The target is the sulfurtransferase TusA from Micrococcales.

Target sequence: MSALARTVDASGLRCPLPVIHLAKAARDVEDGTVITVLATDPAARHDVPAWARMRGHALVGETSSSVDDDGVETWTLSVRICATSPENDGGPAPRRGAGPPSGASIS

Starting minibinder sequence: SPMKDDVKDIFAIIKLPTGLDADKAKDMIKSLVKFVKKEDELTKDDVEDIRDDASKKIKGAGKTFKDAWEAN

Backbone model:
Amino acid sequence: MSALARTVDASGLRCPLPVIHLAKAARDVEDGTVITVLATDPAARHDVPAWARMRGHALVGETSSSVDDDGVETWTLSVRICATSPENDGGPAPRRGAGPPSGASIS
Amino acid sequence: SPMKDDVKDIFAIIKLPTGLDADKAKDMIKSLVKFVKKEDELTKDDVEDIRDDASKKIKGAGKTFKDAWEAN
């Protein structure tokens, strides 16, 4: 089993299942893993990028599609899982300024 | 349950298809609950919350969808 690449076959699944399958897979993989989603529901073209943005993951590569002999279009979307997202581990992290915190008033 | 939270968050950001009729909406919700039950331990209340969240997002399908959802 590859820890750095994974495919989620959501073909034939309707919204929101492709993204639900993606979210489940994302919990089981290591930081930096690229998960590639296969989906036939056109909503995935919007929903996968929106999910990645919400979770702080990165959409990688170009969204592509292919059409089979029955005329069914399958979209391929790839997301790199970024486990360093602040939402993933609710620990306090400085959001602004990498320098030392200073309480000095600005005048 | 973590899958319940994922479902809730996902419904906040997804784009539902236009023309979603009651039968398709019912099948979608049924498939969603089945998948989440298989992948996670869910209480009866968790399943109800998932169905309620999905129903609210899908309510644009009108009366026929609502009747099909509540019948199940």
């Amino acid at each position: 089993m590859s820890a750095l690449a994974r495919t989620v076959d959501a073909s034939g699944l309707r919204c929101p299942l492709p993204v639900i399958h993606l979210a489940k897979a994302a919990r089981d993989v290591e930081d930096g893993t690229v998960i590639t989603v296969l989906a036939t529901d056109p909503a995935a073209r919007h929903d996968v990028p929106a999910w990645a943005r919400m979770r702080g993951h990165a959409l990688v590569g170009e969204t592509s599609s292919s059409v089979d002999d029955d005329g069914v279009e399958t979209w391929t979307l790839s997301v790199r899982i970024c486990a360093t997202s602040p939402e993933n581990d609710g620990g306090p992290a400085p959001r602004r300024g990498a320098g030392p915190p200073s309480g000095a008033s600005i005048s | 349950s973590p899958m319940k939270d994922d479902v809730k968050d996902i419904f906040a950001i997804i784009k539902l298809p236009t023309g979603l009729d009651a039968d398709k909406a019912k099948d979608m919700i049924k498939s969603l609950v089945k998948f989440v039950k298989k992948e996670d331990e869910l209480t009866k209340d968790d399943v109800e919350d998932i169905r309620d969240d999905a129903s609210k997002k899908i309510k644009g399908a009108g009366k026929t969808f609502k009747d099909a959802w509540e019948a199940n």

All structures and binding changes here are computed predictions, not laboratory measurements.

Is the p.Asp9Thr/p.Asp27Leu/p.Phe35Gln variant predicted to bind the target worse than the starting design? Yes, far worse, so the starting design remains the incumbent, the best so far. Originally, binder Asp9 in helix 1 forms a salt bridge with target Arg55. In helix 2, binder Phe35 lies against target Leu17, Ile20, His21 and Lys24, while binder Asp27 has no lasting contact. The variant cannot be placed reliably on the target. Losing the charge pair or the ring may explain this, but no substitution can be singled out.

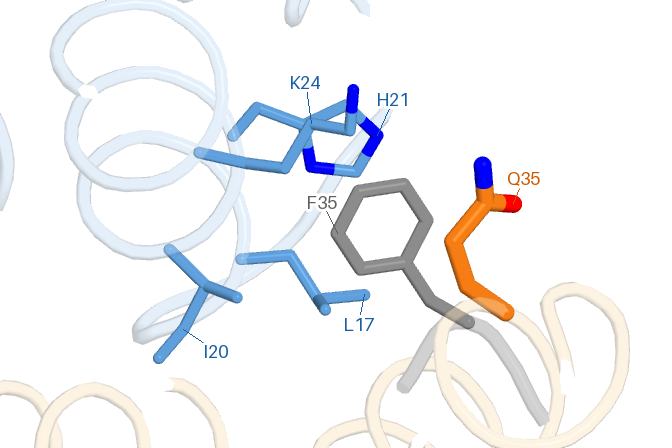
The p.Phe35Gln substitution is overlaid on the earlier pose, with the old side chain gray, the new one orange, and target Leu17, Ile20, His21 and Lys24 blue. Here and below, any dashes link polar atoms that lie close in one sampled model; the text follows the consensus of the predictions, so the two can differ.

How would you characterise the impact of p.Glu39Asp on the bound state? Its predicted stability is about the same, and the incumbent stays. Binder Glu39, in helix 2, both rests against target Lys24 and pairs with its charge. The shorter aspartate keeps only the salt bridge, which suggests that the extra packing matters little.

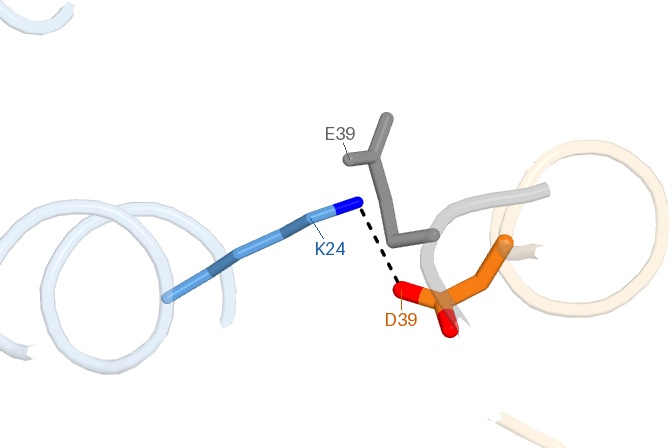
The p.Glu39Asp substitution is shown with target Lys24.

Could p.Phe35Ser cost the binder some of its grip on the target? Yes, the predicted grip loosens, and the variant is dropped. Serine still reaches target Leu17 but gives up Ile20, His21 and Lys24. A small polar side chain probably covers this partly hydrophobic helix face poorly.

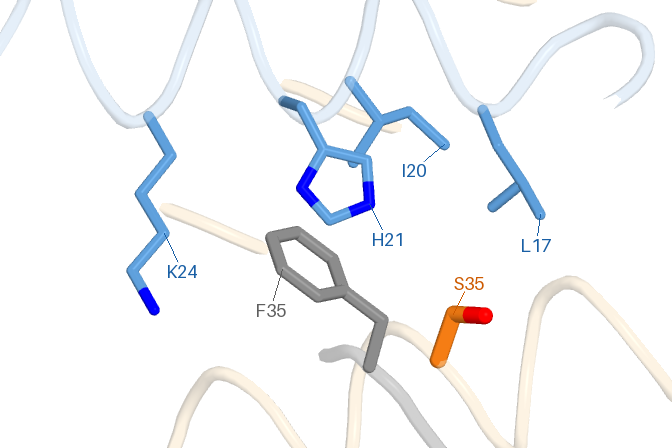
The p.Phe35Ser substitution faces target Leu17, Ile20, His21 and Lys24.

Could p.Phe35His give the binder a tighter hold on the target? Yes, the modelled hold is tighter, and this variant becomes the incumbent. Like serine, histidine keeps only the contact with target Leu17, so its own contacts do not explain the gain. Elsewhere, binder Ile10 gains target Pro16 and binder Ile13 gains target Asp47, while some contacts nearer the binder's N terminus disappear. Perhaps the smaller, more polar ring lets the helices settle differently.

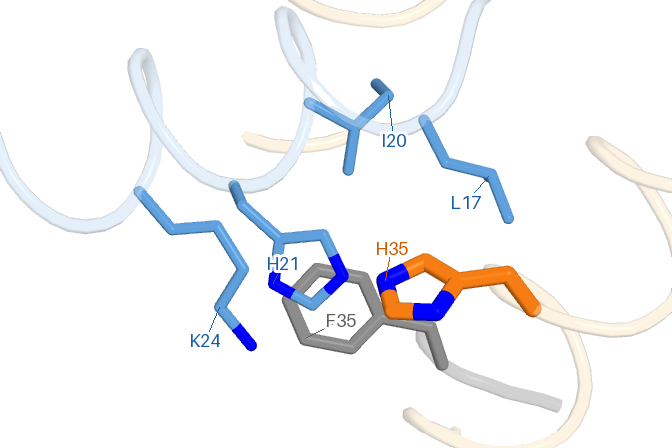
The p.Phe35His substitution faces target Leu17, Ile20, His21 and Lys24.

Does p.Ala12Thr/p.Leu16Gln/p.Ser31Asn render the binder less effective at binding the target? No, it is predicted to be more effective, and all three substitutions carry forward. In helix 1, binder Thr12 settles against target Met54, which alanine only grazes, and position 16 has no stable contact before or after. In helix 2, binder Asn31 hydrogen-bonds to the backbone of target Cys15, whereas serine merely brushes target Leu17. Either new contact could help, but their effects are not separated.

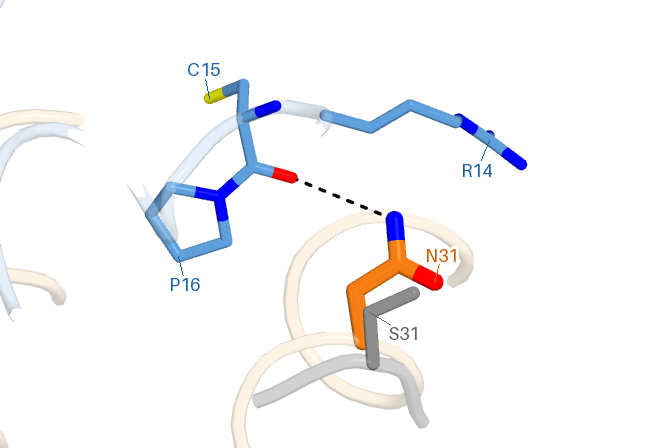
The p.Ser31Asn substitution appears beside target Arg14, Cys15 and Pro16.

Is the p.Pro2Asn variant worse at binding the target than the incumbent? No, it is predicted to be better and takes over. In the binder's N-terminal loop, Pro2 leans on target Arg27. Asn2 instead makes a backbone hydrogen bond to that arginine, and binder Ser1 now lies against it too. Removing proline's rigid ring may let the loop fit more comfortably.

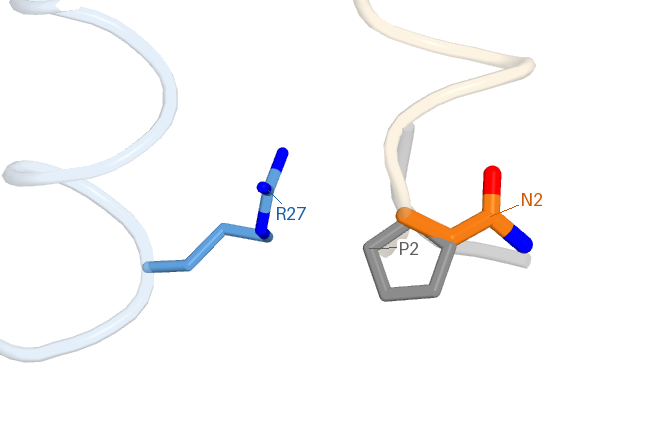
The p.Pro2Asn substitution is shown with target Arg27, with the old binder overlaid on the new pose.

What impact does p.Asn31Asp have on the bound state? Its computed stability is essentially unaltered, so Asn31 stays in the binder. Asparagine hydrogen-bonds to the backbone of target Arg14 and Cys15 and touches Arg14 and Leu17. Aspartate exchanges these contacts for a salt bridge with Arg14, while binder Glu41 gains one with target Arg27. The trade appears roughly even.

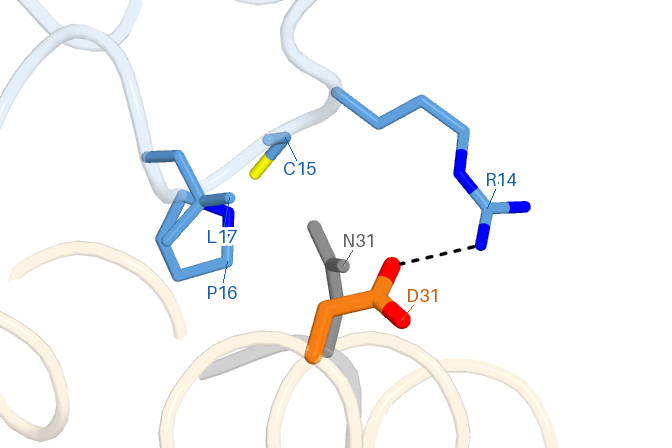
The p.Asn31Asp substitution appears beside target Arg14, Cys15, Pro16 and Leu17.

Could p.Pro17Arg/p.Asn31Asp/p.His35Phe cost the binder some of its grip? No, the predicted grip tightens, making this the incumbent. Binder Pro17, in helix 1, hardly meets the target, but arginine reaches target Ala43 and forms a salt bridge with Asp47. Binder Asp31 again pairs with target Arg14, and the restored Phe35 covers target Ile20 and His21 as well as Leu17. Since Asp31 alone is neutral and Phe35 trails histidine in an earlier setting, Arg17 is a plausible contributor, though the substitutions may depend on one another.

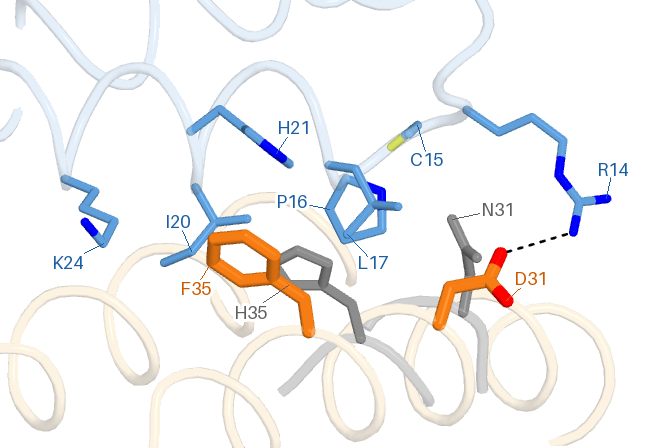
The p.His35Phe/p.Asn31Asp substitutions are shown with target residues including Arg14, Leu17, Ile20 and His21.

Could p.Gln16Phe tighten the binder's hold? No, the modelled hold is far looser, and the incumbent stands. Binder Gln16 only skims target Ala50, and phenylalanine finds no steady partner. Nearby packing shifts: binder Ile10 trades target Pro16 for Trp51, binder Thr12 loses target Met54, and binder Ile13 loses target Val19. The bulky ring may indirectly disturb how helix 1 sits.

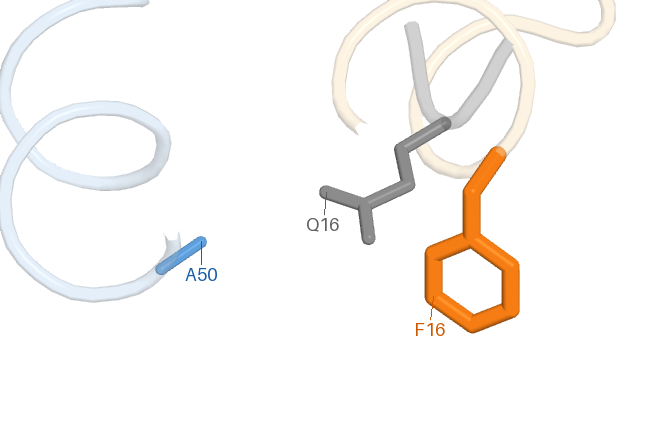
The p.Gln16Phe substitution is shown with target Ala50.

Does p.Glu41Ala make the binder less effective at binding the target? No, it is predicted to be about equally effective, and the incumbent is kept. Alanine removes the salt bridge between this binder loop position and target Arg27 and adds nothing in return. That bridge seems dispensable, perhaps because water competes for such charges.

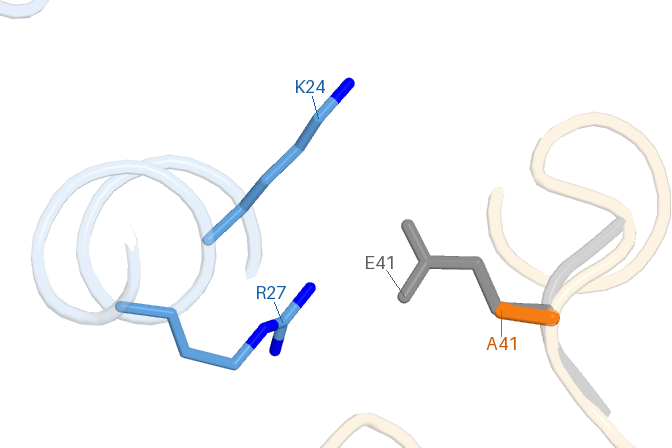
The p.Glu41Ala substitution appears with target Lys24 and Arg27.

Is the p.Glu41Trp variant worse at binding than the incumbent? Yes, it is predicted to be worse and is set aside. Tryptophan gives up the bridge to target Arg27 and lies against Ile20 and Lys24, while binder Asp6 also loses its bridge to that arginine. Because alanine is tolerated here, the cost probably comes from the added bulk and its effect on Asp6.

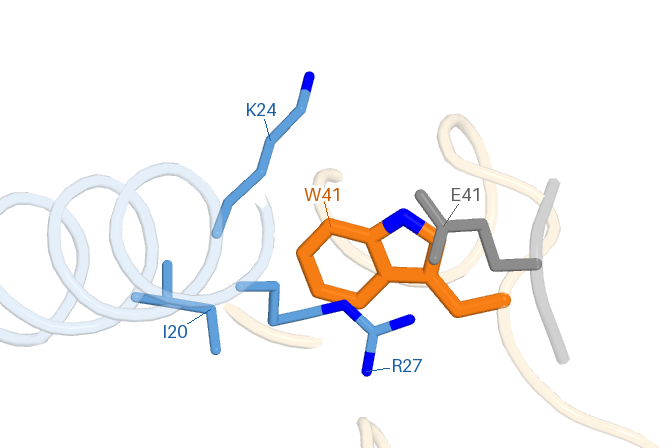
The p.Glu41Trp substitution appears with target Ile20, Lys24 and Arg27.

How would you characterise the effect of p.Arg17Tyr on the bound state? It is strongly destabilised in the prediction, so the binder keeps Arg17. Tyrosine replaces the salt bridge to target Asp47 with a hydrogen bond and loses Ala43. Despite some gains elsewhere, binder Ile13, Ile14 and Phe35 lose target Val19, Pro16 and His21, respectively. A rigid ring may fit poorly where a flexible chain can adapt.

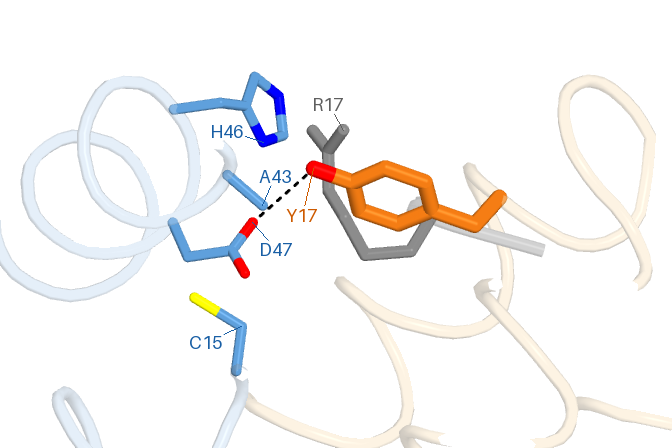
The p.Arg17Tyr substitution is shown with target Cys15, Ala43, His46 and Asp47.

Could p.Ser1Asp/p.Met3Trp/p.Met28Leu cost the binder some grip? Yes, the predicted grip loosens greatly, and none of these is kept. Binder position 1 makes only glancing contact either way. Binder Trp3 presses on target Ile20, Ala23, Lys24 and Arg27, a surface that methionine scarcely reaches, and binder Asp6 again loses its bridge to Arg27. Binder Leu28 keeps target Cys15 but trades Pro16 for Arg14. Crowding by tryptophan is one possible cause, although this variant does not isolate it.

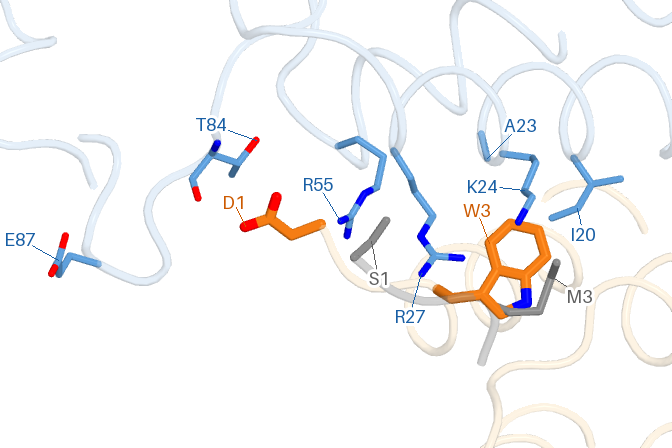
The p.Met3Trp/p.Ser1Asp substitutions are shown with target residues including Ile20, Ala23, Lys24, Arg27 and Arg55.

Could p.Phe35Ala give the binder a tighter hold? No, the computed hold is looser, and Phe35 remains in the binder. Alanine retains target Ile20 and gains a backbone hydrogen bond to Lys24, but loses Leu17 and His21. Together with the serine and histidine results, this suggests that the site prefers a ring to a small side chain.

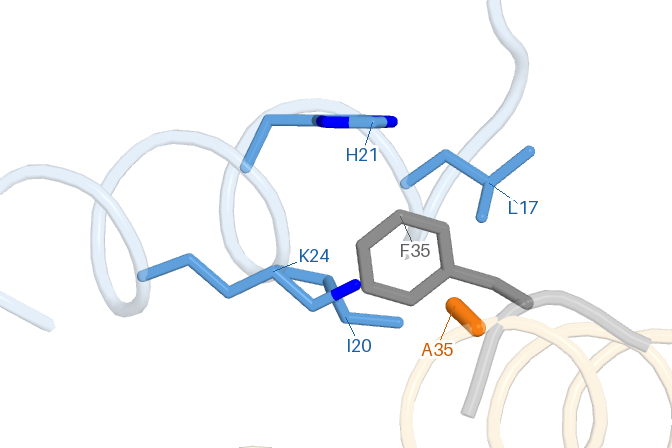
The p.Phe35Ala substitution faces target Leu17, Ile20, His21 and Lys24.

Does p.Ile10Met render the binder less effective at binding? No, predicted binding is about equal, and the incumbent stays. In binder helix 1, methionine touches target Pro16, Val19 and Ile20 just as isoleucine does. This hydrophobic patch apparently accepts either a branched or an unbranched nonpolar chain.

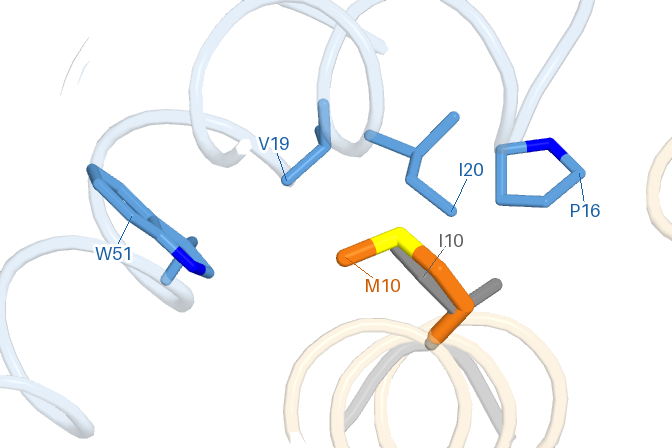
The p.Ile10Met substitution appears with target Pro16, Val19, Ile20 and Trp51.

Is the p.Arg17Gln variant worse at binding the target than the incumbent? No, it is predicted to be roughly equivalent, and the binder retains Arg17. Glutamine rests against target Cys15, Ala43 and Asp47, hydrogen-bonding to Asp47 in place of the salt bridge. Positive charge therefore seems unnecessary. Since tyrosine also makes that hydrogen bond yet fares badly, a slender, flexible shape probably matters.

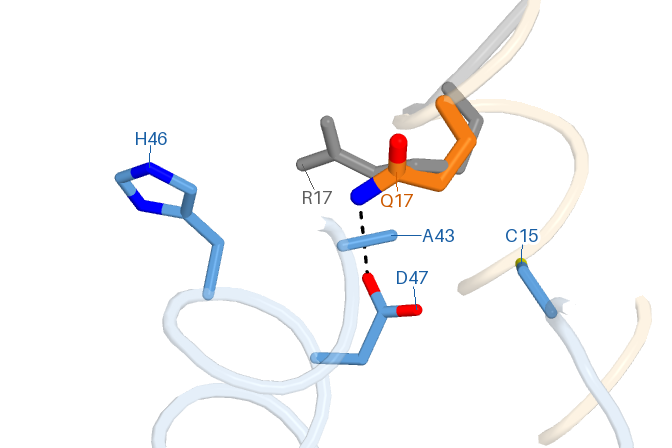
The p.Arg17Gln substitution is shown with target Cys15, Ala43, His46 and Asp47.

The best design overall is the incumbent established by p.Pro17Arg/p.Asn31Asp/p.His35Phe. It differs from the start by p.Pro2Asn/p.Ala12Thr/p.Leu16Gln/p.Pro17Arg/p.Ser31Asp and is predicted to bind far better, with a confidently modelled interface.

Final sequence: SNMKDDVKDIFTIIKQRTGLDADKAKDMIKDLVKFVKKEDELTKDDVEDIRDDASKKIKGAGKTFKDAWEAN

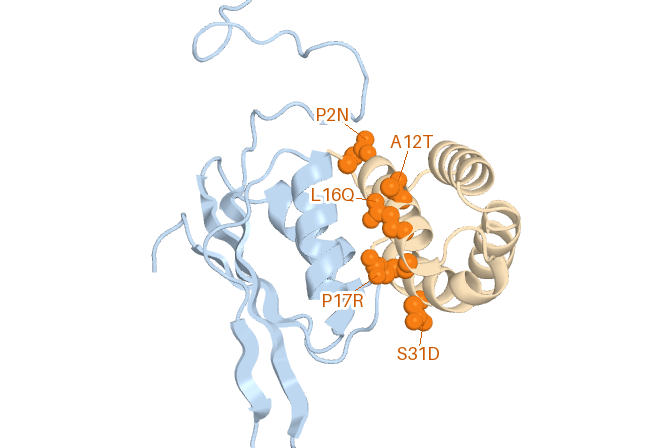
The final complex shows the target in pale blue and the binder in pale orange, with side chains that differ from the start as orange spheres.

The predictions favour a hydrophobic centre bordered by polar partners. Binder Ile10, Ile13, Ile14, Met28 and Leu32 together cover target Cys15, Pro16, Val19, Ile20, Trp51 and Met54, and methionine also serves at position 10. Binder position 35 does best with a ring, phenylalanine or histidine, beside target Leu17. Position 17 suits a flexible hydrogen-bond donor, arginine or glutamine, facing target Asp47, and position 31 accepts asparagine or aspartate beside target Arg14. Asparagine is preferred to proline at position 2. Acidic binder residues Asp6, Asp9 and Glu39 meet the target's basic Arg27, Arg55 and Lys24, while the bridge from binder Glu41 is optional.

The predictions disfavour small side chains at binder position 35, large aromatics at 16, 17 and 41, and possibly any bulk that separates binder Asp6 from target Arg27. Added contacts appear to be of little use when they unsettle the surrounding interface.